The target is a transthyretin-like family protein from Strongyloidea.

Target sequence: MQQMMTTLSTVLLVLSCSTLAQTLFTQSAGVKGTLMCGDRPLANTKVKLYDDDSGPDLDDLLAEGTTDSMGQFLLYGHTSEIMTIDPKLNIYHDCDDALTPCQRKVTFNIPKSFVSSGEQPKQFFNIGQVNMQIQFVSEERDCLHRA

Starting binder sequence: MKLDEILKKLGLDDEEYKKQLIEIAKAAQEKFGLTLEKVKEHAKEGKNPFKSLLPGFILDGREIVALFIADNKFYLYFADGEIEEVEV

A model of the two together, with the target as the first chain:
Amino acid sequence: MQQMMTTLSTVLLVLSCSTLAQTLFTQSAGVKGTLMCGDRPLANTKVKLYDDDSGPDLDDLLAEGTTDSMGQFLLYGHTSEIMTIDPKLNIYHDCDDALTPCQRKVTFNIPKSFVSSGEQPKQFFNIGQVNMQIQFVSEERDCLHRA
Amino acid sequence: MKLDEILKKLGLDDEEYKKQLIEIAKAAQEKFGLTLEKVKEHAKEGKNPFKSLLPGFILDGREIVALFIADNKFYLYFADGEIEEVEV
């Protein structure tokens, strides 16, 4: 009787700690926006949401998609990490770049205050309506996403 | 108003994001060279003259459309068409 009550209390404590740990470490981020090239929507444009923890080779993909016919996208994802995640949005596009073999890659940092506890973002980071004709400081060439 | 105070109110008090926002505003100004007069003309037409962007966050009940540079000064453009100078 004593051993059975002690064992039950131990199991309940372990279950409570495990549930609390999962709740504390599950983090989510969401991002939305509209991509333009001048006055033209950038449709069917690849976008990816990453958690950039350990450098370029160890990034976690949280979500990916393409823009719709109006250039709009909405991405969100979650992961379990002890440290606050560092979400970034990558955009792979060809605005004003039709004859160049590799795409323009633009990275936007998502403010860490938009990282939420749990699987669902409390709010989405809205990048607004962005004209990709701008030469962004973060811009690079990417030869891997068109193919 | 001050950019740091605005960002703090919006929950965007993040130095890397602030730097990114300023850099985007500078790059957009270099590319398009908008003047405050042209921005106001686009606002009357209901067009977004900027080309990039502080996201559509709500500041004191007002939706922000863009942070932009004109005449070497920073401004916020609101969805209602109002423009307010920002100290950076």
């Amino acid at each position: 009787m004593q051993q059975m009550m002690t064992t039950l209390s131990t199991v309940l404590l372990v279950l409570s700690c495990s549930t609390l740990a999962q709740t504390l470490f599950t983090q989510s981020a969401g991002v939305k926006g509209t991509l333009m090239c001048g006055d033209r929507p950038l449709a069917n444009t690849k976008v990816k949401l990453y958690d950039d923890d350990s450098g370029p080779d160890l990034d976690d993909l949280l979500a990916e998609g393409t823009t719709d016919s109006m250039g709009q996208f909405l991405l969100y994802g979650h992961t379990s990490e002890i440290m606050t995640i560092d979400p970034k949005l990558n955009i792979y596009h060809d605005c004003d770049d039709a004859l160049t073999p590799c795409q323009r890659k633009v990275t936007f940092n998502i403010p860490k205050s938009f990282v939420s506890s749990g699987e669902q973002p409390k709010q989405f980071f809205n990048i607004g309506q962005v004209n990709m004709q701008i030469q962004f400081v973060s811009e690079e060439r990417d030869c891997l996403h068109r193919a | 108003m001050k950019l740091d105070e605005i960002l703090k109110k919006l929950g965007l008090d993040d130095e890397e994001y602030k730097k990114q926002l300023i850099e985007i505003a500078k790059a957009a100004q270099e590319k398009f060279g908008l003047t405050l007069e042209k921005v106001k003309e686009h606002a009357k037409e209901g067009k977004n003259p900027f080309k990039s962007l502080l996201p559509g966050f709500i500041l004191d009940g007002r939706e922000i459309v863009a942070l932009f540079i004109a005449d070497n000064k920073f401004y916020l453009y609101f969805a209602d068409g109002e423009i307010e100078e920002v100290e950076v």

All structures and binding outcomes here are computed predictions, with no experimental measurement behind them.

After Y17->I in helix 2 and K51->S in a loop, does the binder bind the target more or less avidly?

Result: More avidly, the prediction suggests. Binder Y17 lay against target P111 and F125, whereas the smaller I17 meets N109 and P111. Binder K51 only grazed the surface, but S51 rests on target V130 and hydrogen-bonds to the N131 backbone. Shorter side chains may allow a closer fit, though neither replacement is tested alone. This variant becomes the parent, the design on which further replacements are made.

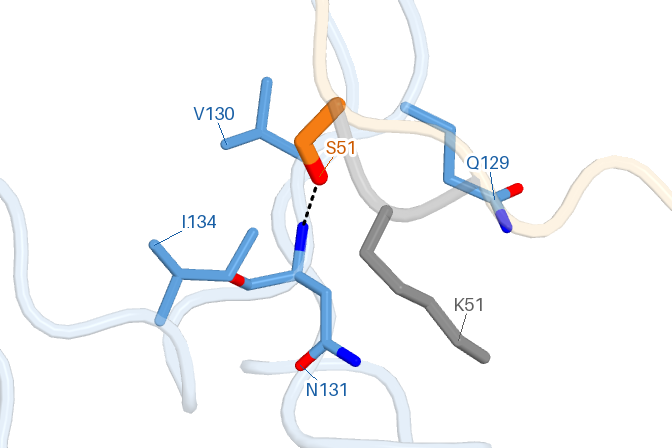
K51->S near target V130 and N131, with the old binder laid onto the new pose; old side chains are gray, new ones orange and target residues blue. Only one of the repeated predictions is pictured each time, with dashes for its possible hydrogen bonds; the discussion ignores those that don't recur across predictions.

Does the loop replacement P55->Q weaken or strengthen binding to the target?

Result: It strengthens predicted binding. Binder P55 touched target I127 and G128. Q55 keeps G128 and adds a hydrogen bond to the Q129 backbone. Unlike proline, glutamine can donate hydrogen bonds and leaves the loop flexible, and either property may help beside an exposed target backbone. This variant is the new parent.

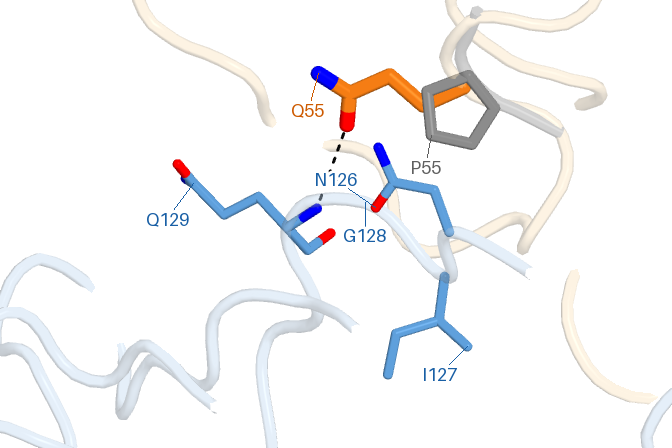
P55->Q beside target I127, G128 and Q129.

Would you expect the loop replacements N48->Y and S51->Q to help this binder engage the target?

Result: No, modelled engagement seems unaffected. Binder N48 brushed target Q129, and Y48 finds no lasting partner. Q51 preserves serine's contacts and also packs against target N131, but binder Q55 loses its hydrogen bond to Q129. Gains and losses may cancel, and the parent stays.

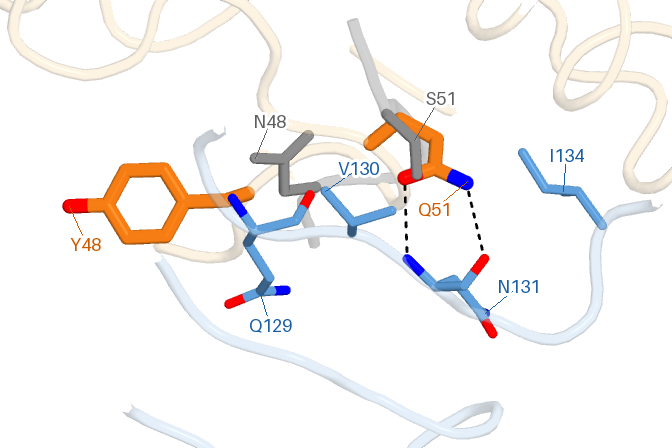
S51->Q and N48->Y near target Q129, V130 and N131.

Is binding impaired by S52->H in the same loop?

Result: No, it is predicted to be preserved. Binder S52 had no stable contact, while H52 lies against target Q129 and forms a backbone-to-backbone hydrogen bond with it. Next door, binder L53 lets go of target F108 and I127, which may offset the gain. The replacement is not kept.

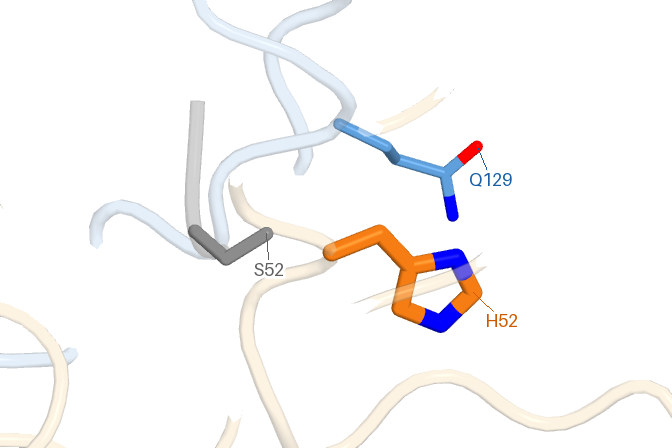
S52->H beside target Q129, with the old binder laid onto the new pose.

After Q20->E in helix 2 and L53->F in the loop, does the binder bind more or less avidly?

Result: Much less avidly, by prediction. The contacts do not explain this. Binder E20 retains glutamine's packing on target F108 and N109 and its bond to the N109 backbone, even adding another bond to N109. F53 adds target F125 to leucine's F108 and I127. A partly buried charge or a crowded ring could be costly, but the two cannot be separated. Both are discarded.

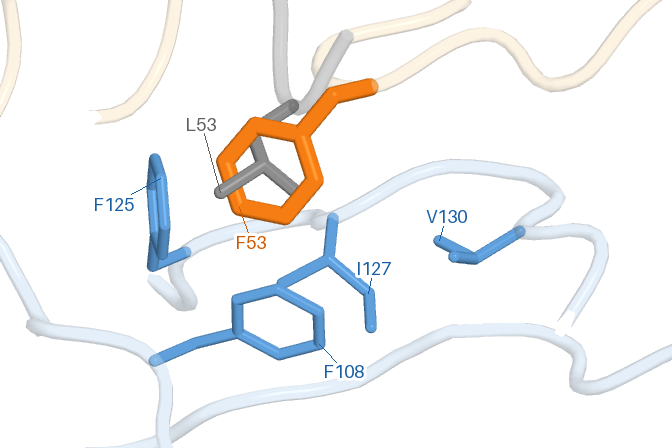
L53->F among target F108, F125, I127 and V130.

Do L12->I in a loop and I24->L in helix 2 weaken or strengthen binding?

Result: Neither; computed binding is steady. Binder residue 12 still touches target P111, and residue 24 keeps F136 while trading F108 for I134. These nonpolar patches appear to accept either branching pattern. The parent is retained.

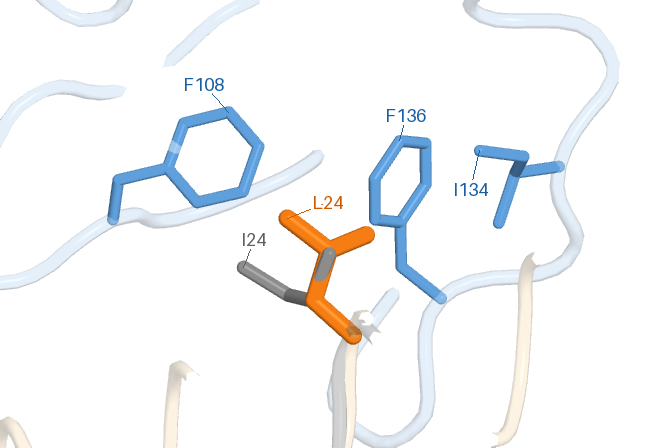
I24->L near target F108, I134 and F136.

Would you expect I58->M in strand 1 to help the binder engage the target?

Result: No, engagement looks unaffected in the model. Neither side chain holds a contact with the target, so this nonpolar exchange probably has little to act on. It is not carried forward.

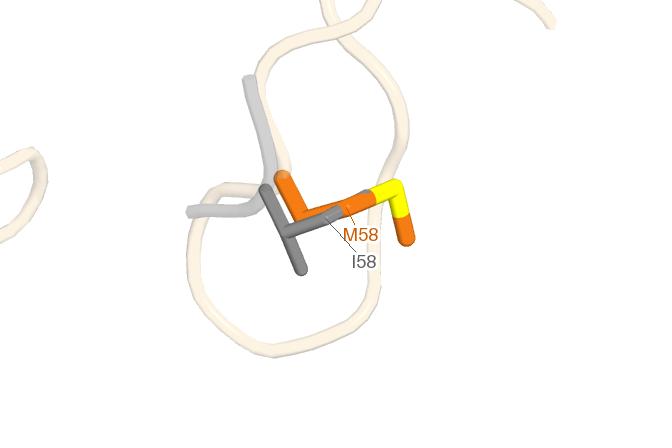
I58->M, with no target residue close enough to be drawn.

Is binding impaired by the loop replacements L12->F and N48->R?

Result: No, it is expected to hold at the parent's level. Binder F12 reaches beyond leucine's contact with target P111 to F114 and F125, while R48 gives up asparagine's light touch on Q129. An aromatic ring suits the nonpolar patch, yet the pair brings no evident benefit and is dropped.

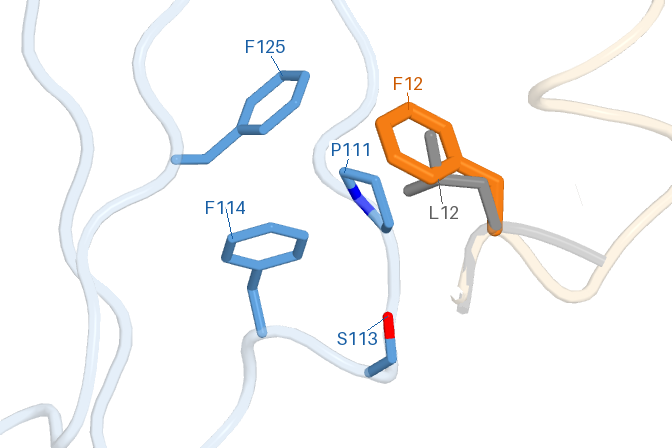
L12->F against target P111, F114 and F125.

After E23->R in helix 2, together with N48->R in the loop, does the binder bind more or less avidly?

Result: Apparently neither; predicted binding looks unchanged. Binder R23 leans on target V137 just as glutamate did, and R48 again lacks a partner. Tolerance of a reversed charge suggests that position 23 contributes mainly through the nonpolar stem of its side chain. The parent stays.

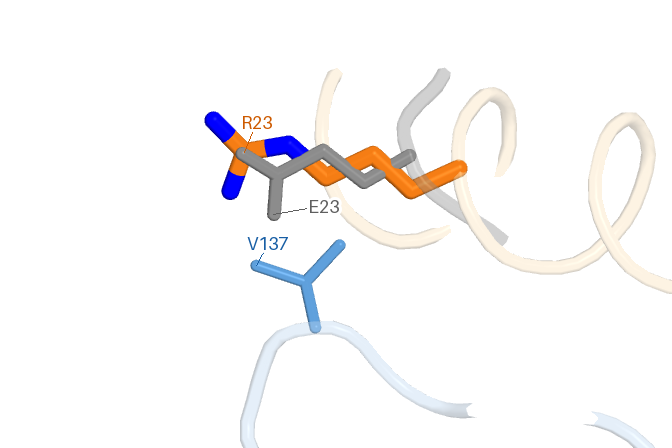
E23->R beside target V137.

Do F32->T in helix 2 and S51->V in the loop weaken or strengthen binding?

Result: Neither; it is steady in the prediction. Binder T32 loses phenylalanine's contact with target I134. V51 gives up V130 and the bond to the N131 backbone, but reaches I134, as does binder A27. That nonpolar cover may compensate for the missing ring. Neither replacement is kept.

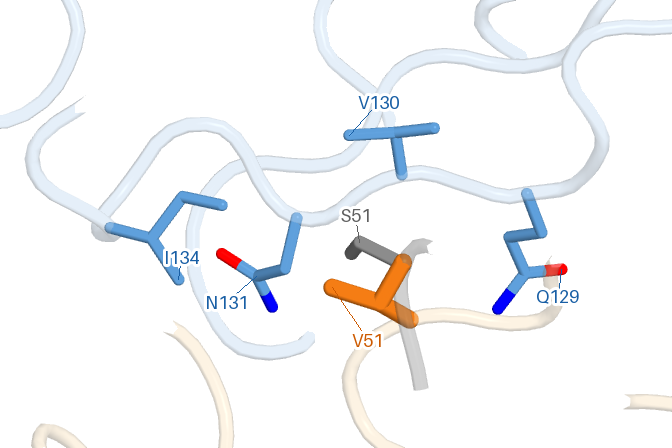
S51->V near target V130, N131 and I134.

Would you expect Q20->M, I24->P and F32->P in helix 2, plus S51->P in the loop, to help the binder engage the target?

Result: No, they are predicted to hinder it severely, and no reliable bound arrangement emerges. In the parent, these positions cover target F108, N109, V130, I134 and F136. Prolines probably disrupt helix 2, and methionine lacks glutamine's hydrogen-bonding amide, but no single replacement can be blamed. The variant is discarded.

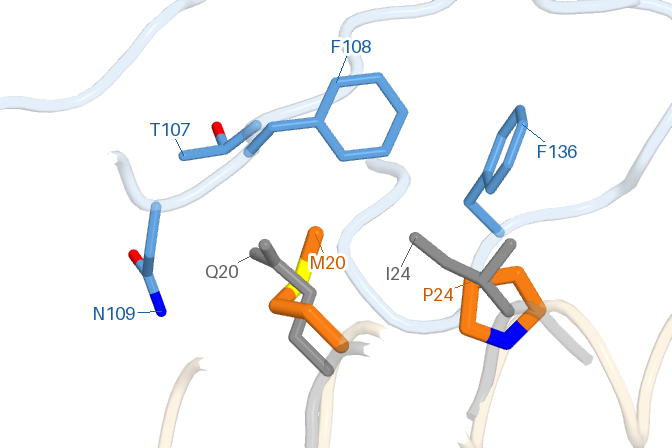
Q20->M and I24->P near target F108, N109 and F136, with the variant laid onto the parent's pose.

Is binding impaired by L12->M in a loop, combined with Q20->R, E23->N and K31->Q in helix 2?

Result: Yes, modelled binding is badly impaired, and the binder's placement is too uncertain to assign new contacts. The original residues met target P111, F108, N109, V137, Q133 and I134. Arginine may be too long or too charged for the site of binder Q20, although the other three replacements could contribute. The parent stands.

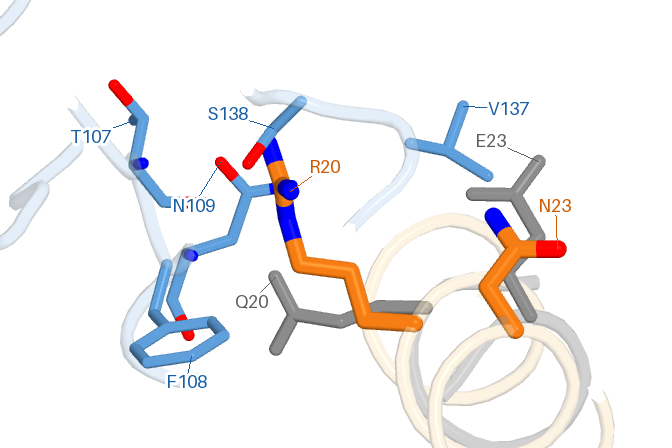
Q20->R and E23->N near target F108, N109 and V137, with the variant laid onto the parent's pose.

After E16->I in helix 2, does the binder bind more or less avidly?

Result: Neither, it seems; computed binding is about the same. Binder I16 packs against target N109, which glutamate only skimmed. A nonpolar side chain may have little to gain from this polar neighbor, and the replacement is not kept.

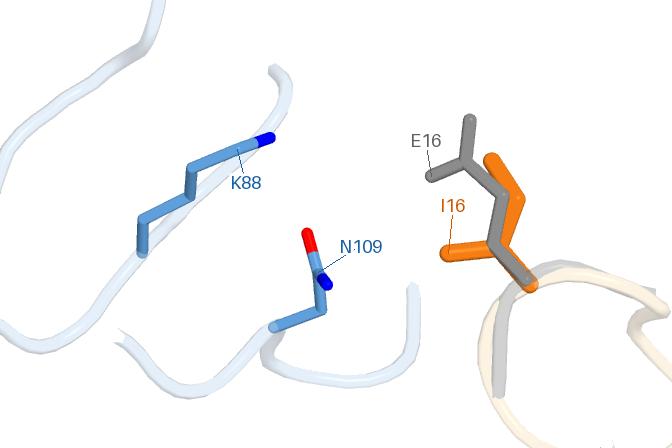
E16->I near target K88 and N109.

Do H42->E in helix 3 and P49->A, S51->Q and S52->H in the loop weaken or strengthen binding?

Result: Together they strengthen predicted binding. Binder Q51 adds packing on target N131 to serine's contacts, and the previously unengaged position 52 now bonds to the Q129 backbone through its own. Position 42 makes no stable contact before or after, and A49 only grazes N131. Q51 and H52 gave no gain in separate earlier variants, so they may work jointly, or removing P49 may let the loop settle. The new surface charge could also matter. All four pass into the new parent.

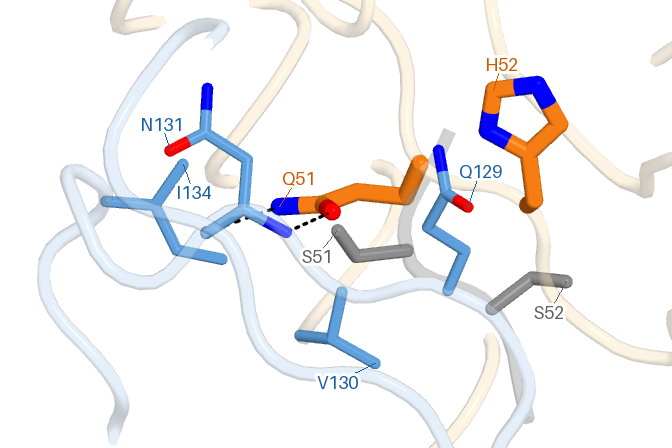
S51->Q and S52->H along target Q129, V130 and N131.

Would you expect K31->F in helix 2 to help the binder engage the target?

Result: No, it should greatly hinder engagement, according to the model. Binder K31 rested on target I134, whereas F31 meets F108 and F136. Binder A27 loses I134, and binder N48 loses hydrogen bonds to target D39 and Q129. The ring finds aromatic partners, but seemingly by shifting the binder away from its other contacts. The parent keeps lysine.

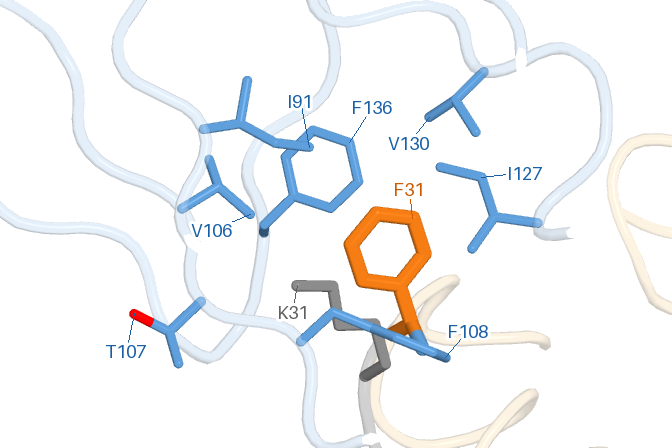
K31->F near target F108, V130 and F136, with the old binder laid onto the new pose.

Is binding impaired by A27->V in helix 2 and A49->D in the loop?

Result: No, predicted binding is preserved. Binder V27 touches target I134 as alanine did, and D49 remains at the fringe of N131. Binder N48 exchanges a hydrogen bond with target D39 for one with G38. Both sites seem to have room for a slightly larger residue, without benefit, so the parent stays.

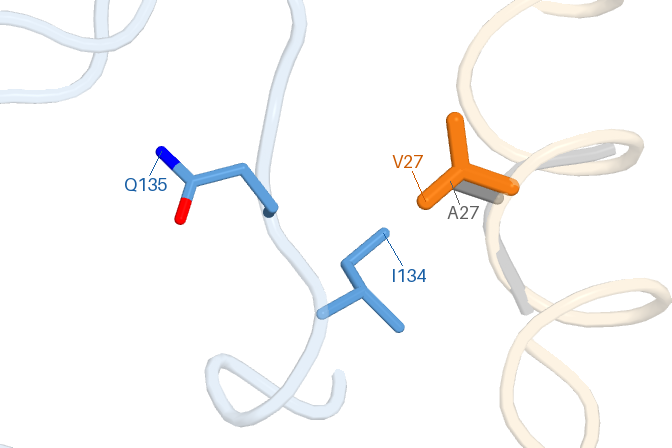
A27->V beside target I134 and Q135.

The best design carries Y17->I, H42->E, P49->A, K51->Q, S52->H and P55->Q. It is predicted to bind far better than the starting binder, with a confidently modelled interface.

Final binder sequence: MKLDEILKKLGLDDEEIKKQLIEIAKAAQEKFGLTLEKVKEEAKEGKNAFQHLLQGFILDGREIVALFIADNKFYLYFADGEIEEVEV

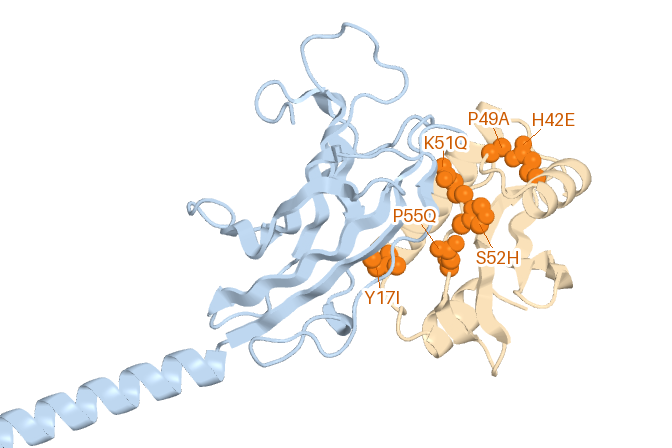
The final complex, with the target pale blue, the binder pale orange and side chains that differ from the start as orange spheres.

For this target, the predictions favor nonpolar cover of two patches. Binder L12, I17 and F57 share the one formed by target P111, F114 and F125, while I24, A27 and the stem of K31 cover F108, I134 and F136. Similar nonpolar residues appear tolerated at 12, 24 and 27, and either charge at 23.

The predictions also favor hydrogen bonds to exposed target backbone. Neutral Q20 bonds to target N109, and a polar binder loop carrying N48, Q51, H52 and Q55 follows the target from N126 to N131, with alanine and glutamine in place of the prolines at 49 and 55.

They argue against phenylalanine at binder position 31 and, less directly, against prolines in helix 2 or phenylalanine at 53. Q20 is safest left alone, since every variant that replaces it is predicted to bind far worse, although each also carries other replacements.